User: An arginine on the target, Protein RnfH, meets a minibinder through both its backbone and its side chain. What surrounds it?

Target: MTDKQINLEVAYALPDRQALLEVVVEMGHTVEEAIKASGILQRFDDIDLSKSKVGIWNRTCKLSDVPQDGDRIEIYRPLIADPKEARRRRAEKAKEEGRANKVTGGRA

Starting binder: PPPISSVPEEEAMEAVIAFVRRSLNEGDSREEVIEDLDDLKREYAAGPGSRRLRELIERLKRELQ

Predicted complex (target, then binder):
């Protein structure tokens, strides 16, 4: 067995779907290179590595870091927990529900 | 092997606690904060790797009720 290849996992999770992809890369490849080689960016079109934080085993890291054999690379979503944003989301949900009722249910 | 996580859990828990404190300081009702906590749980804590965050959110909701 050549010691130049390592096995990694690349993970991404949304509220309703997730993926855990296995990838084999050469030793010394960066986190970014492993993510690109895994195919996960083609599976999820909402990932933007310039804005997303990444990590290894729930510890944040840099795209330029070099993982070790057996590591799990994780792509995180930004967490937004701001009262102003939460109020906007509630107002938007109320508008959408009201519009749906008037378009579909208002003719009953 | 550890479950998949969508956020760094310690940072997320601190952010949720600060969110509740700030929301109440700004005059949001307990019911509004509970609804917002359910939204945060659905958005960020649905996966098996977010157990501590889910437990924190449920604990905060009970304290607000």
């Amino acid at each position: 067995m050549t010691d130049k290849q390592i096995n990694l996992e690349v993970a991404y999770a949304l509220p309703d779907r997730q993926a855990l992809l296995e990838v084999v890369v050469e030793m010394g490849h960066t986190v970014e290179e492993a993510i690109k080689a895994s195919g996960i960016l083609q599976r999820f079109d909402d990932i933007d590595l310039s804005k997303s934080k990444v990590g290894i085993w729930n510890r944040t890291c840099k795209l330029s870091d070099v993982p070790q054999d057996g590591d799990r690379i994780e792509i995180y979503r930004p967490l937004i927990a701001d009262p102003k944003e939460a109020r906007r989301r509630r107002a938007e949900k109320a508008k959408e529900e009201g519009r749906a009722n008037k378009v579909t249910g208002g003719r009953a | 092997p550890p479950p998949i996580s969508s956020v760094p859990e310690e940072e997320a828990m601190e952010a949720v606690i600060a969110f509740v404190r700030r929301s109440l300081n700004e005059g949001d009702s307990r019911e509004e904060v509970i609804e917002d906590l359910d939204d945060l749980k659905r958005e960020y804590a649905a996966g098996p790797g977010s157990r501590r965050l889910r437990e924190l959110i449920e604990r905060l909701k009970r304290e607000l009720q």

Model: That is target R77, which pairs backbones with binder S6 and forms a salt bridge with binder E43. The binder's opening loop lies along the target's strands, while its first two helices meet target L79, P83 and the basic R87, R90 and K93. All structures and outcomes here are computed, not measured. Each binder mutant is compared with the parent, the best design so far.

User: Is D36T/D39F predicted to bind more strongly?

Model: No, it appears to bind more weakly. Both helix 2 aspartates give up salt bridges, to target R90 and K93. The threonine hydrogen-bonds to R90 and the phenylalanine lies against target R89 and R90, but binder F19 and E26 lose contacts. Neither mutation can be blamed alone.

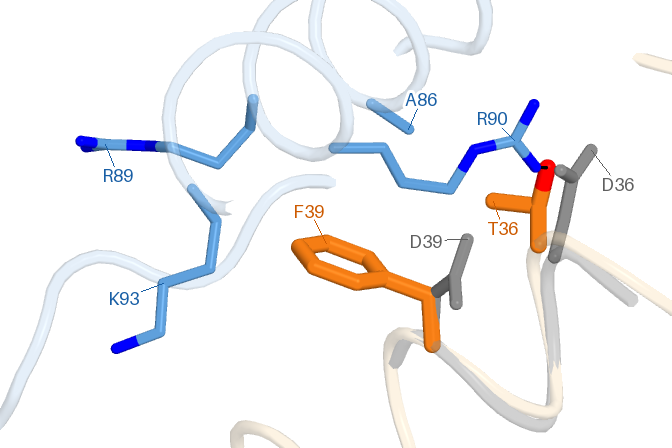
D36T/D39F near target A86, R89, R90 and K93, with old side chains gray, new ones orange and target residues blue. The close-ups each come from a single predicted structure, whose polar contacts are dashed; the text follows the consensus of the predictions, so the two can differ.

User: Is E32Q/R42F expected to enhance or reduce affinity?

Model: It is expected to reduce it. R42F removes a positive charge near target K93, but E32Q neutralizes the partner of target R90. The mutant cannot be placed reliably, so the cause is uncertain.

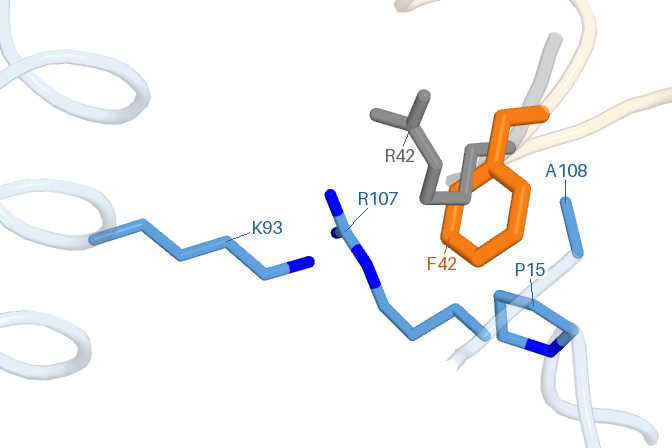
R42F with target P15, K93, R107 and A108.

User: Could P3D/P48L give a tighter hold?

Model: No, a looser hold is predicted. In the binder's loops, D3 makes a backbone hydrogen bond to target R72, and L48 reaches target Q18. However, binder P2 loses its own bond to R72 and its contact with target W57, which may outweigh the additions.

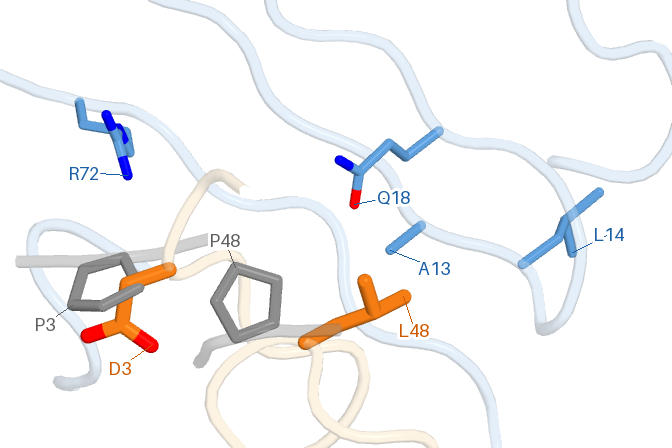
P3D/P48L with target A13, L14, Q18 and R72.

User: Gain, loss or no change from V7N/S23P?

Model: A large predicted loss, with no dependable bound structure. In the parent, V7 rests on target L79 and S23 on target P83. Asparagine makes a nonpolar contact polar, and proline may distort helix 1.

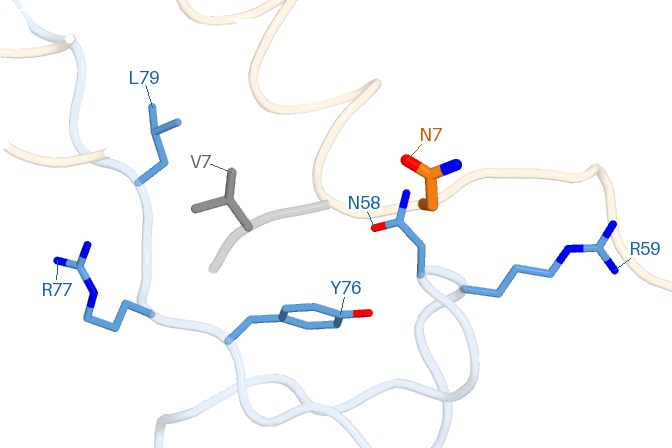
V7N laid onto the parent's pose, near target Y76, R77 and L79.

User: Is E9L/S23Q predicted to bind more strongly?

Model: No, it appears to bind far more weakly, and its placement is unclear. Binder E9 only grazes target N58, whereas binder S23 sits against target P83. Both mutants replacing that serine fare badly, suggesting a snug spot, though neither isolates it.

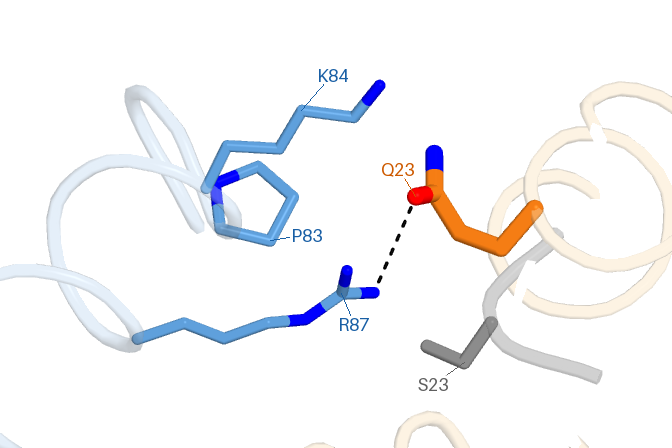
S23Q with target P83, K84 and R87.

User: Should E26Y/D28Y enhance or reduce affinity?

Model: A reduction is expected. Binder Y26 keeps the contact with target P83 and adds K84, while binder Y28 lies against target P83 and R87. The rings may not repay the lost salt bridge between binder D28 and that arginine.

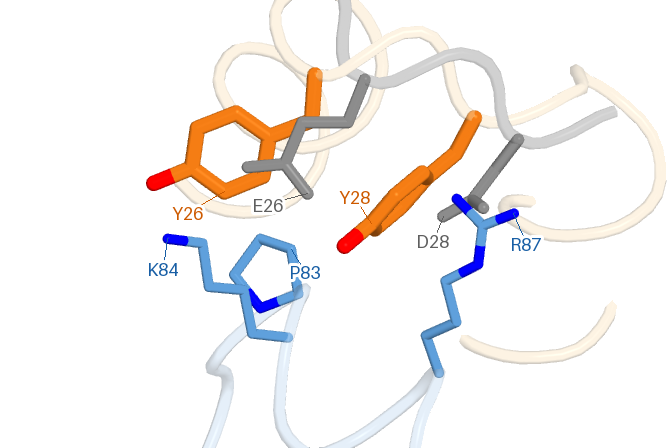
E26Y/D28Y with target P83, K84 and R87.

User: Could S6F/Y44F tighten the hold?

Model: No, the modelled hold is looser. Binder F6 touches target A11 and A13, but the backbone pairing with target R77 disappears. Binder F44 stays on target R77 and L79 but, lacking a hydroxyl, loses the hydrogen bonds to the backbone of target P78 and I80. Extra nonpolar contact seems a poor trade for these bonds.

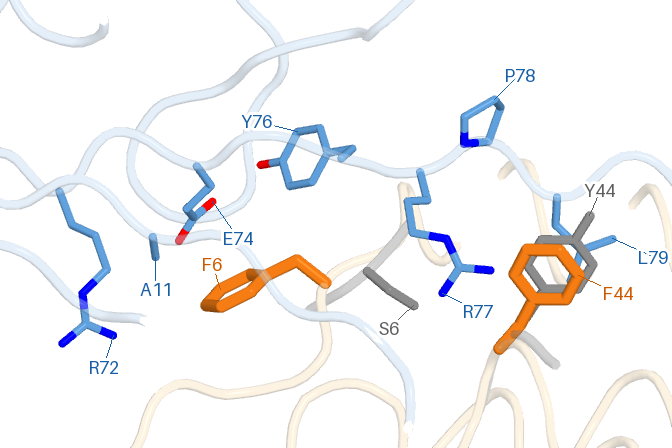
S6F/Y44F with target A11, R77, P78 and L79.

User: Gain, loss or no change from E43Y/Y44W?

Model: A large computed loss, without a trustworthy docking position. In the parent, these helix 2 neighbours hold the target from R77 to I80. Tyrosine cannot replace glutamate's charge, and tryptophan is bulkier than the tyrosine it replaces and lacks its hydroxyl.

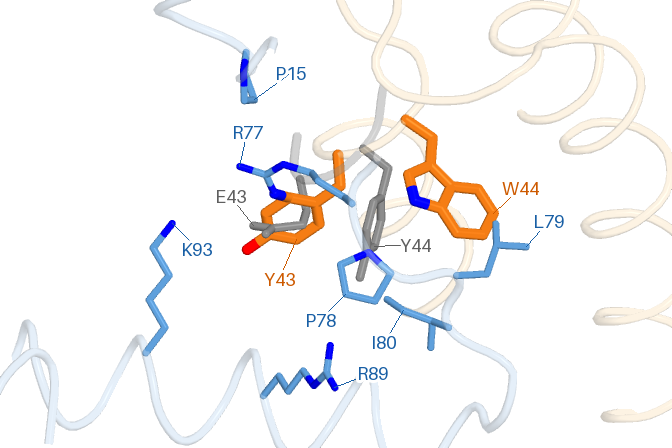
E43Y/Y44W with target R77, P78, L79 and I80.

User: Is E43I/Y44W predicted to bind more strongly?

Model: No, it appears far weaker, again with no settled placement. Isoleucine also cannot form the salt bridge to target R77. Since both mutants remove the acid and add tryptophan, either change could be responsible.

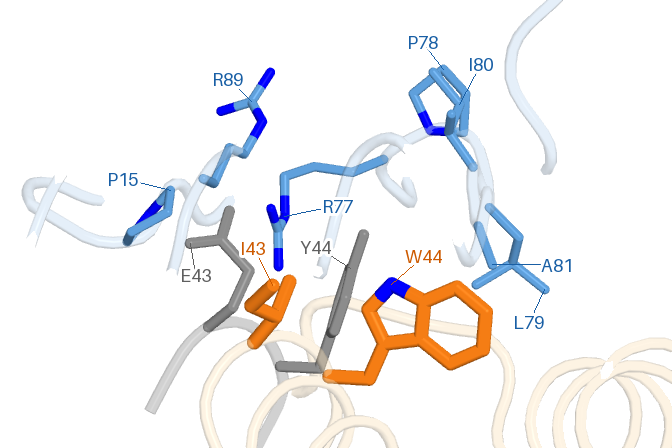
E43I/Y44W with target R77, L79, I80 and R89.

User: Is P1D/F19I expected to raise or lower affinity?

Model: It is expected to lower it sharply. Binder P1 merely brushes target R72, but F19, on the binder's first helix, spans target A81, D82, P83 and A86. Isoleucine may not cover that patch as a ring does, though no reliable structure confirms this.

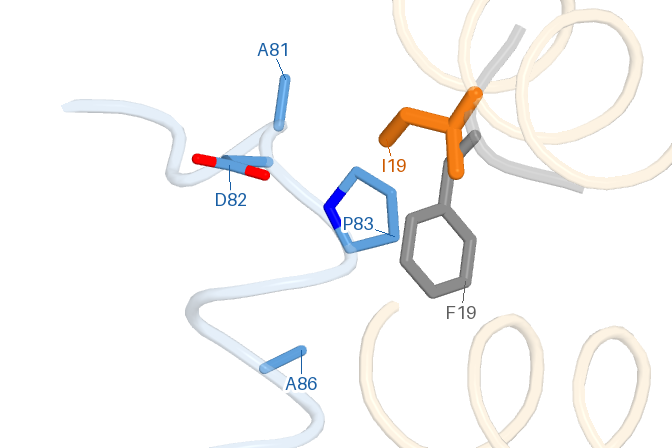
F19I with target A81, D82, P83 and A86.

User: Could S5W/E9T give a firmer grip?

Model: No, a much looser one is predicted, with the arrangement unresolved. Both original residues only skim target N58, and the serine also skims target Y76. Such light contacts do not explain the drop.

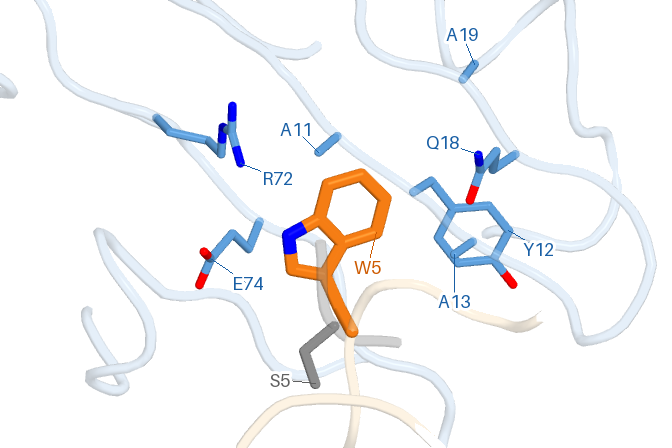
S5W with target A11, A13, R72 and E74.

User: Gain, loss or no change from S5N/Y44R?

Model: A predicted loss. Binder S5 has little contact to lose, but Y44R replaces the ring lying along target R77, P78 and L79 with a positive side chain. Repulsion from R77 is plausible, although the mutant's position is uncertain.

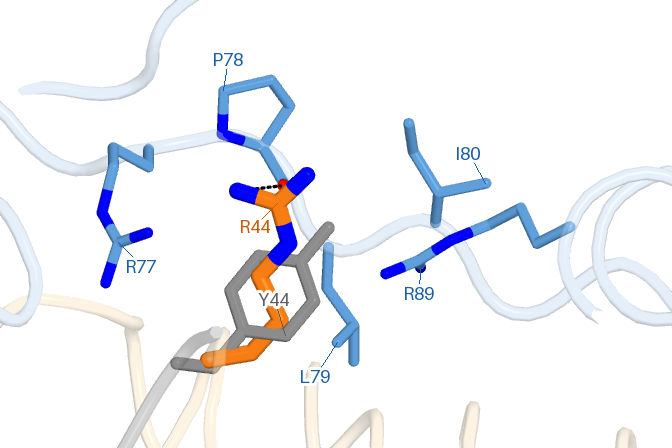
Y44R with target R77, P78, L79 and R89.

User: Is E32K/L40A predicted to bind more strongly?

Model: No, it appears much weaker and has no convincing bound model. E32K reverses the charge paired with target R90, while L40A shortens the side chain touching target A81. Either helix 2 change could hurt.

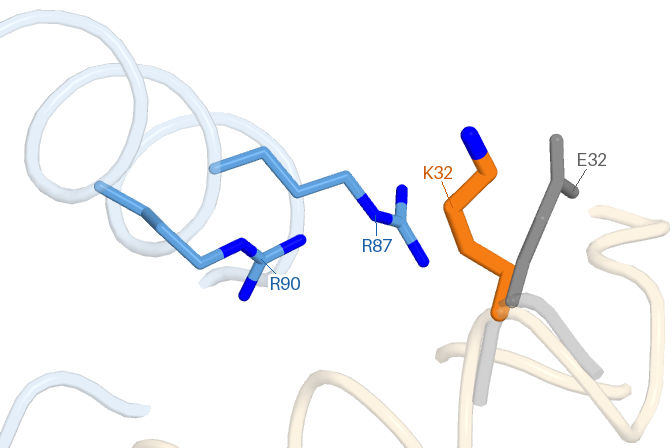
E32K with target R87 and R90.

User: Should E26Y/D36W enhance or reduce affinity?

Model: It is expected to reduce it. Binder Y26 stays on target P83, and binder W36 trades a salt bridge for contact with target P83, R87 and R90. Binder E32 loses R90, binder D39 switches to it from target K93, and binder R22 gains a hydrogen bond to target A81. The bulky ring may be unsettling the charge network.

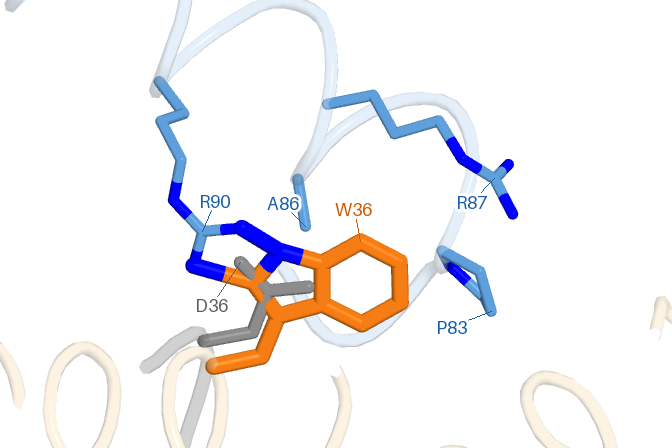
D36W with target P83, A86, R87 and R90.

User: Could F19V/E43Q tighten the hold?

Model: No, the computed hold is far looser, and no clear binding mode emerges. Valine offers less surface to the patch around target P83, and glutamine cannot form a salt bridge with target R77. Two anchors are probably weakened at once.

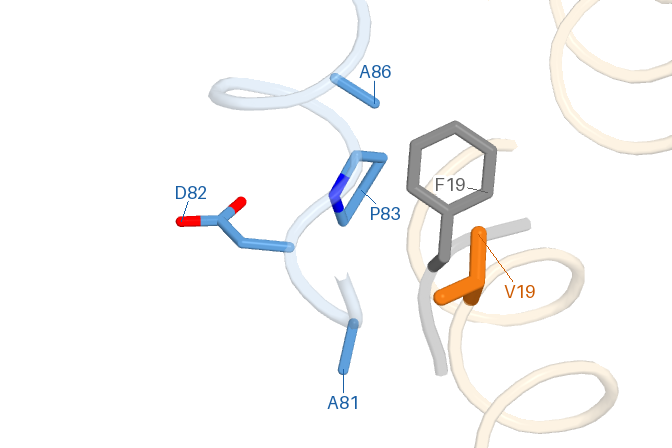
F19V with target A81, D82, P83 and A86.

User: Gain, loss or no change from P8F/D36T?

Model: A large predicted gain, so this mutant becomes the parent. In the binder's opening loop, F8 meets target T60 and Y76 as proline did, but with a broader, aromatic surface. Binder T36 stays against target A86 and swaps its salt bridge to target R90 for a hydrogen bond. Binder E11 and A12 gain packing against target K53 and L79, respectively, while binder Y44 loses some contacts. D36T also appeared in a losing pair, which points toward P8F without isolating it.

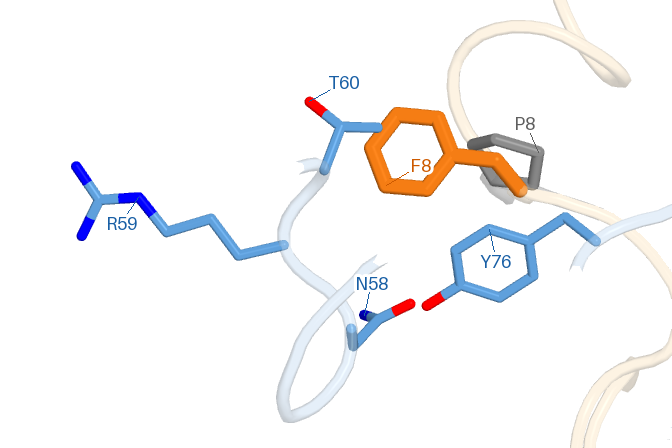
P8F with target N58, R59, T60 and Y76.

User: Is S5P/D39F predicted to bind more strongly than this new parent?

Model: Yes, it appears stronger, and both mutations are carried forward. Binder S5 hardly reached the target, whereas proline settles against target E74 and Y76 and may stiffen the loop. Binder D39 only grazes target K93 in this parent, so phenylalanine gains contact with target R89 and K93 without sacrificing a salt bridge. That may be why T36 and F39 are now tolerated together. Binder I4 also gains target Y12 and Q18, while binder L40 leaves target A81.

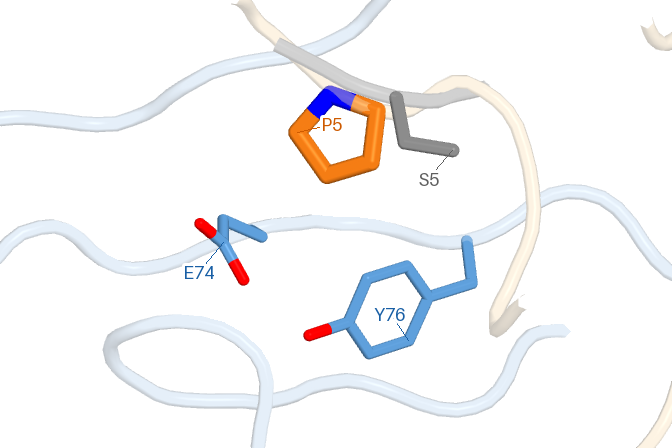
S5P with target E74 and Y76.

User: Is F8W/A15L expected to enhance or reduce affinity?

Model: It is expected to reduce it greatly, so the parent stays. Binder W8 keeps target T60 and Y76 and adds N58 and R59. In helix 1, binder L15 presses on target L79 and A81, which alanine scarcely reached. Yet binder F19 loses target A81, and binder T36 loses target A86, suggesting that the added bulk displaces existing contacts.

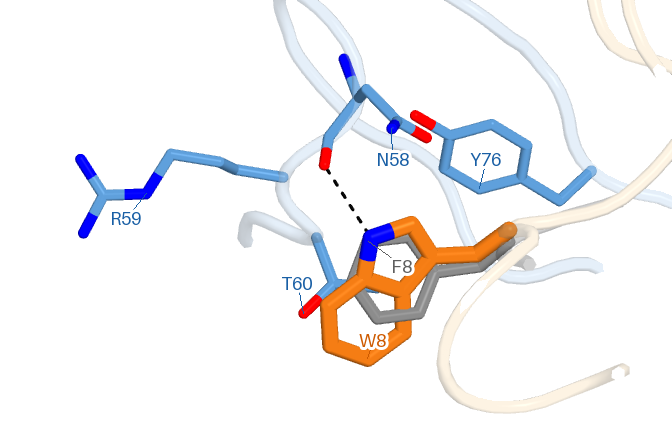
F8W with target N58, R59, T60 and Y76.

User: Which design is best overall, and what does this target want?

Model: The best carries S5P/P8F/D36T/D39F. It is predicted to bind far better than the start, with a confidently modelled interface.

Final binder: PPPIPSVFEEEAMEAVIAFVRRSLNEGDSREEVIETLDFLKREYAAGPGSRRLRELIERLKRELQ

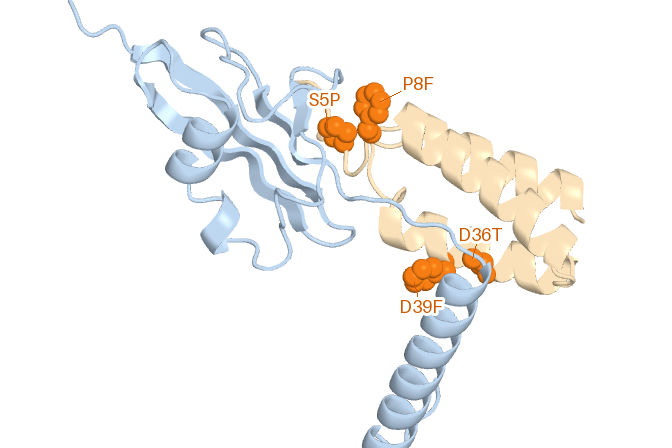
The final complex, with the target pale blue, the binder pale orange and side chains that differ from the start as orange spheres.

Along the target's strands, the predictions favor a largely nonpolar binder loop: I4 against target A11 and L20, P5 and F8 around target Y76, and S6 pairing backbones with target R77. On the binder's helices, they favor aromatic F19 and small S23 at target P83, acidic E43 at target R77, and Y44 beside target L79. The target's basic helix suits a mixture, with binder E26 and D28 pairing with target R87, binder T36 hydrogen-bonding to target R90, and binder F39 lying along target R89 and K93.

Because the mutations come in pairs, these individual preferences are inferences. On the binder, the predictions argue against shrinking F19, replacing S23 or Y44, removing the acids at 28, 32 or 43, and adding bulk at 8 and 15 together.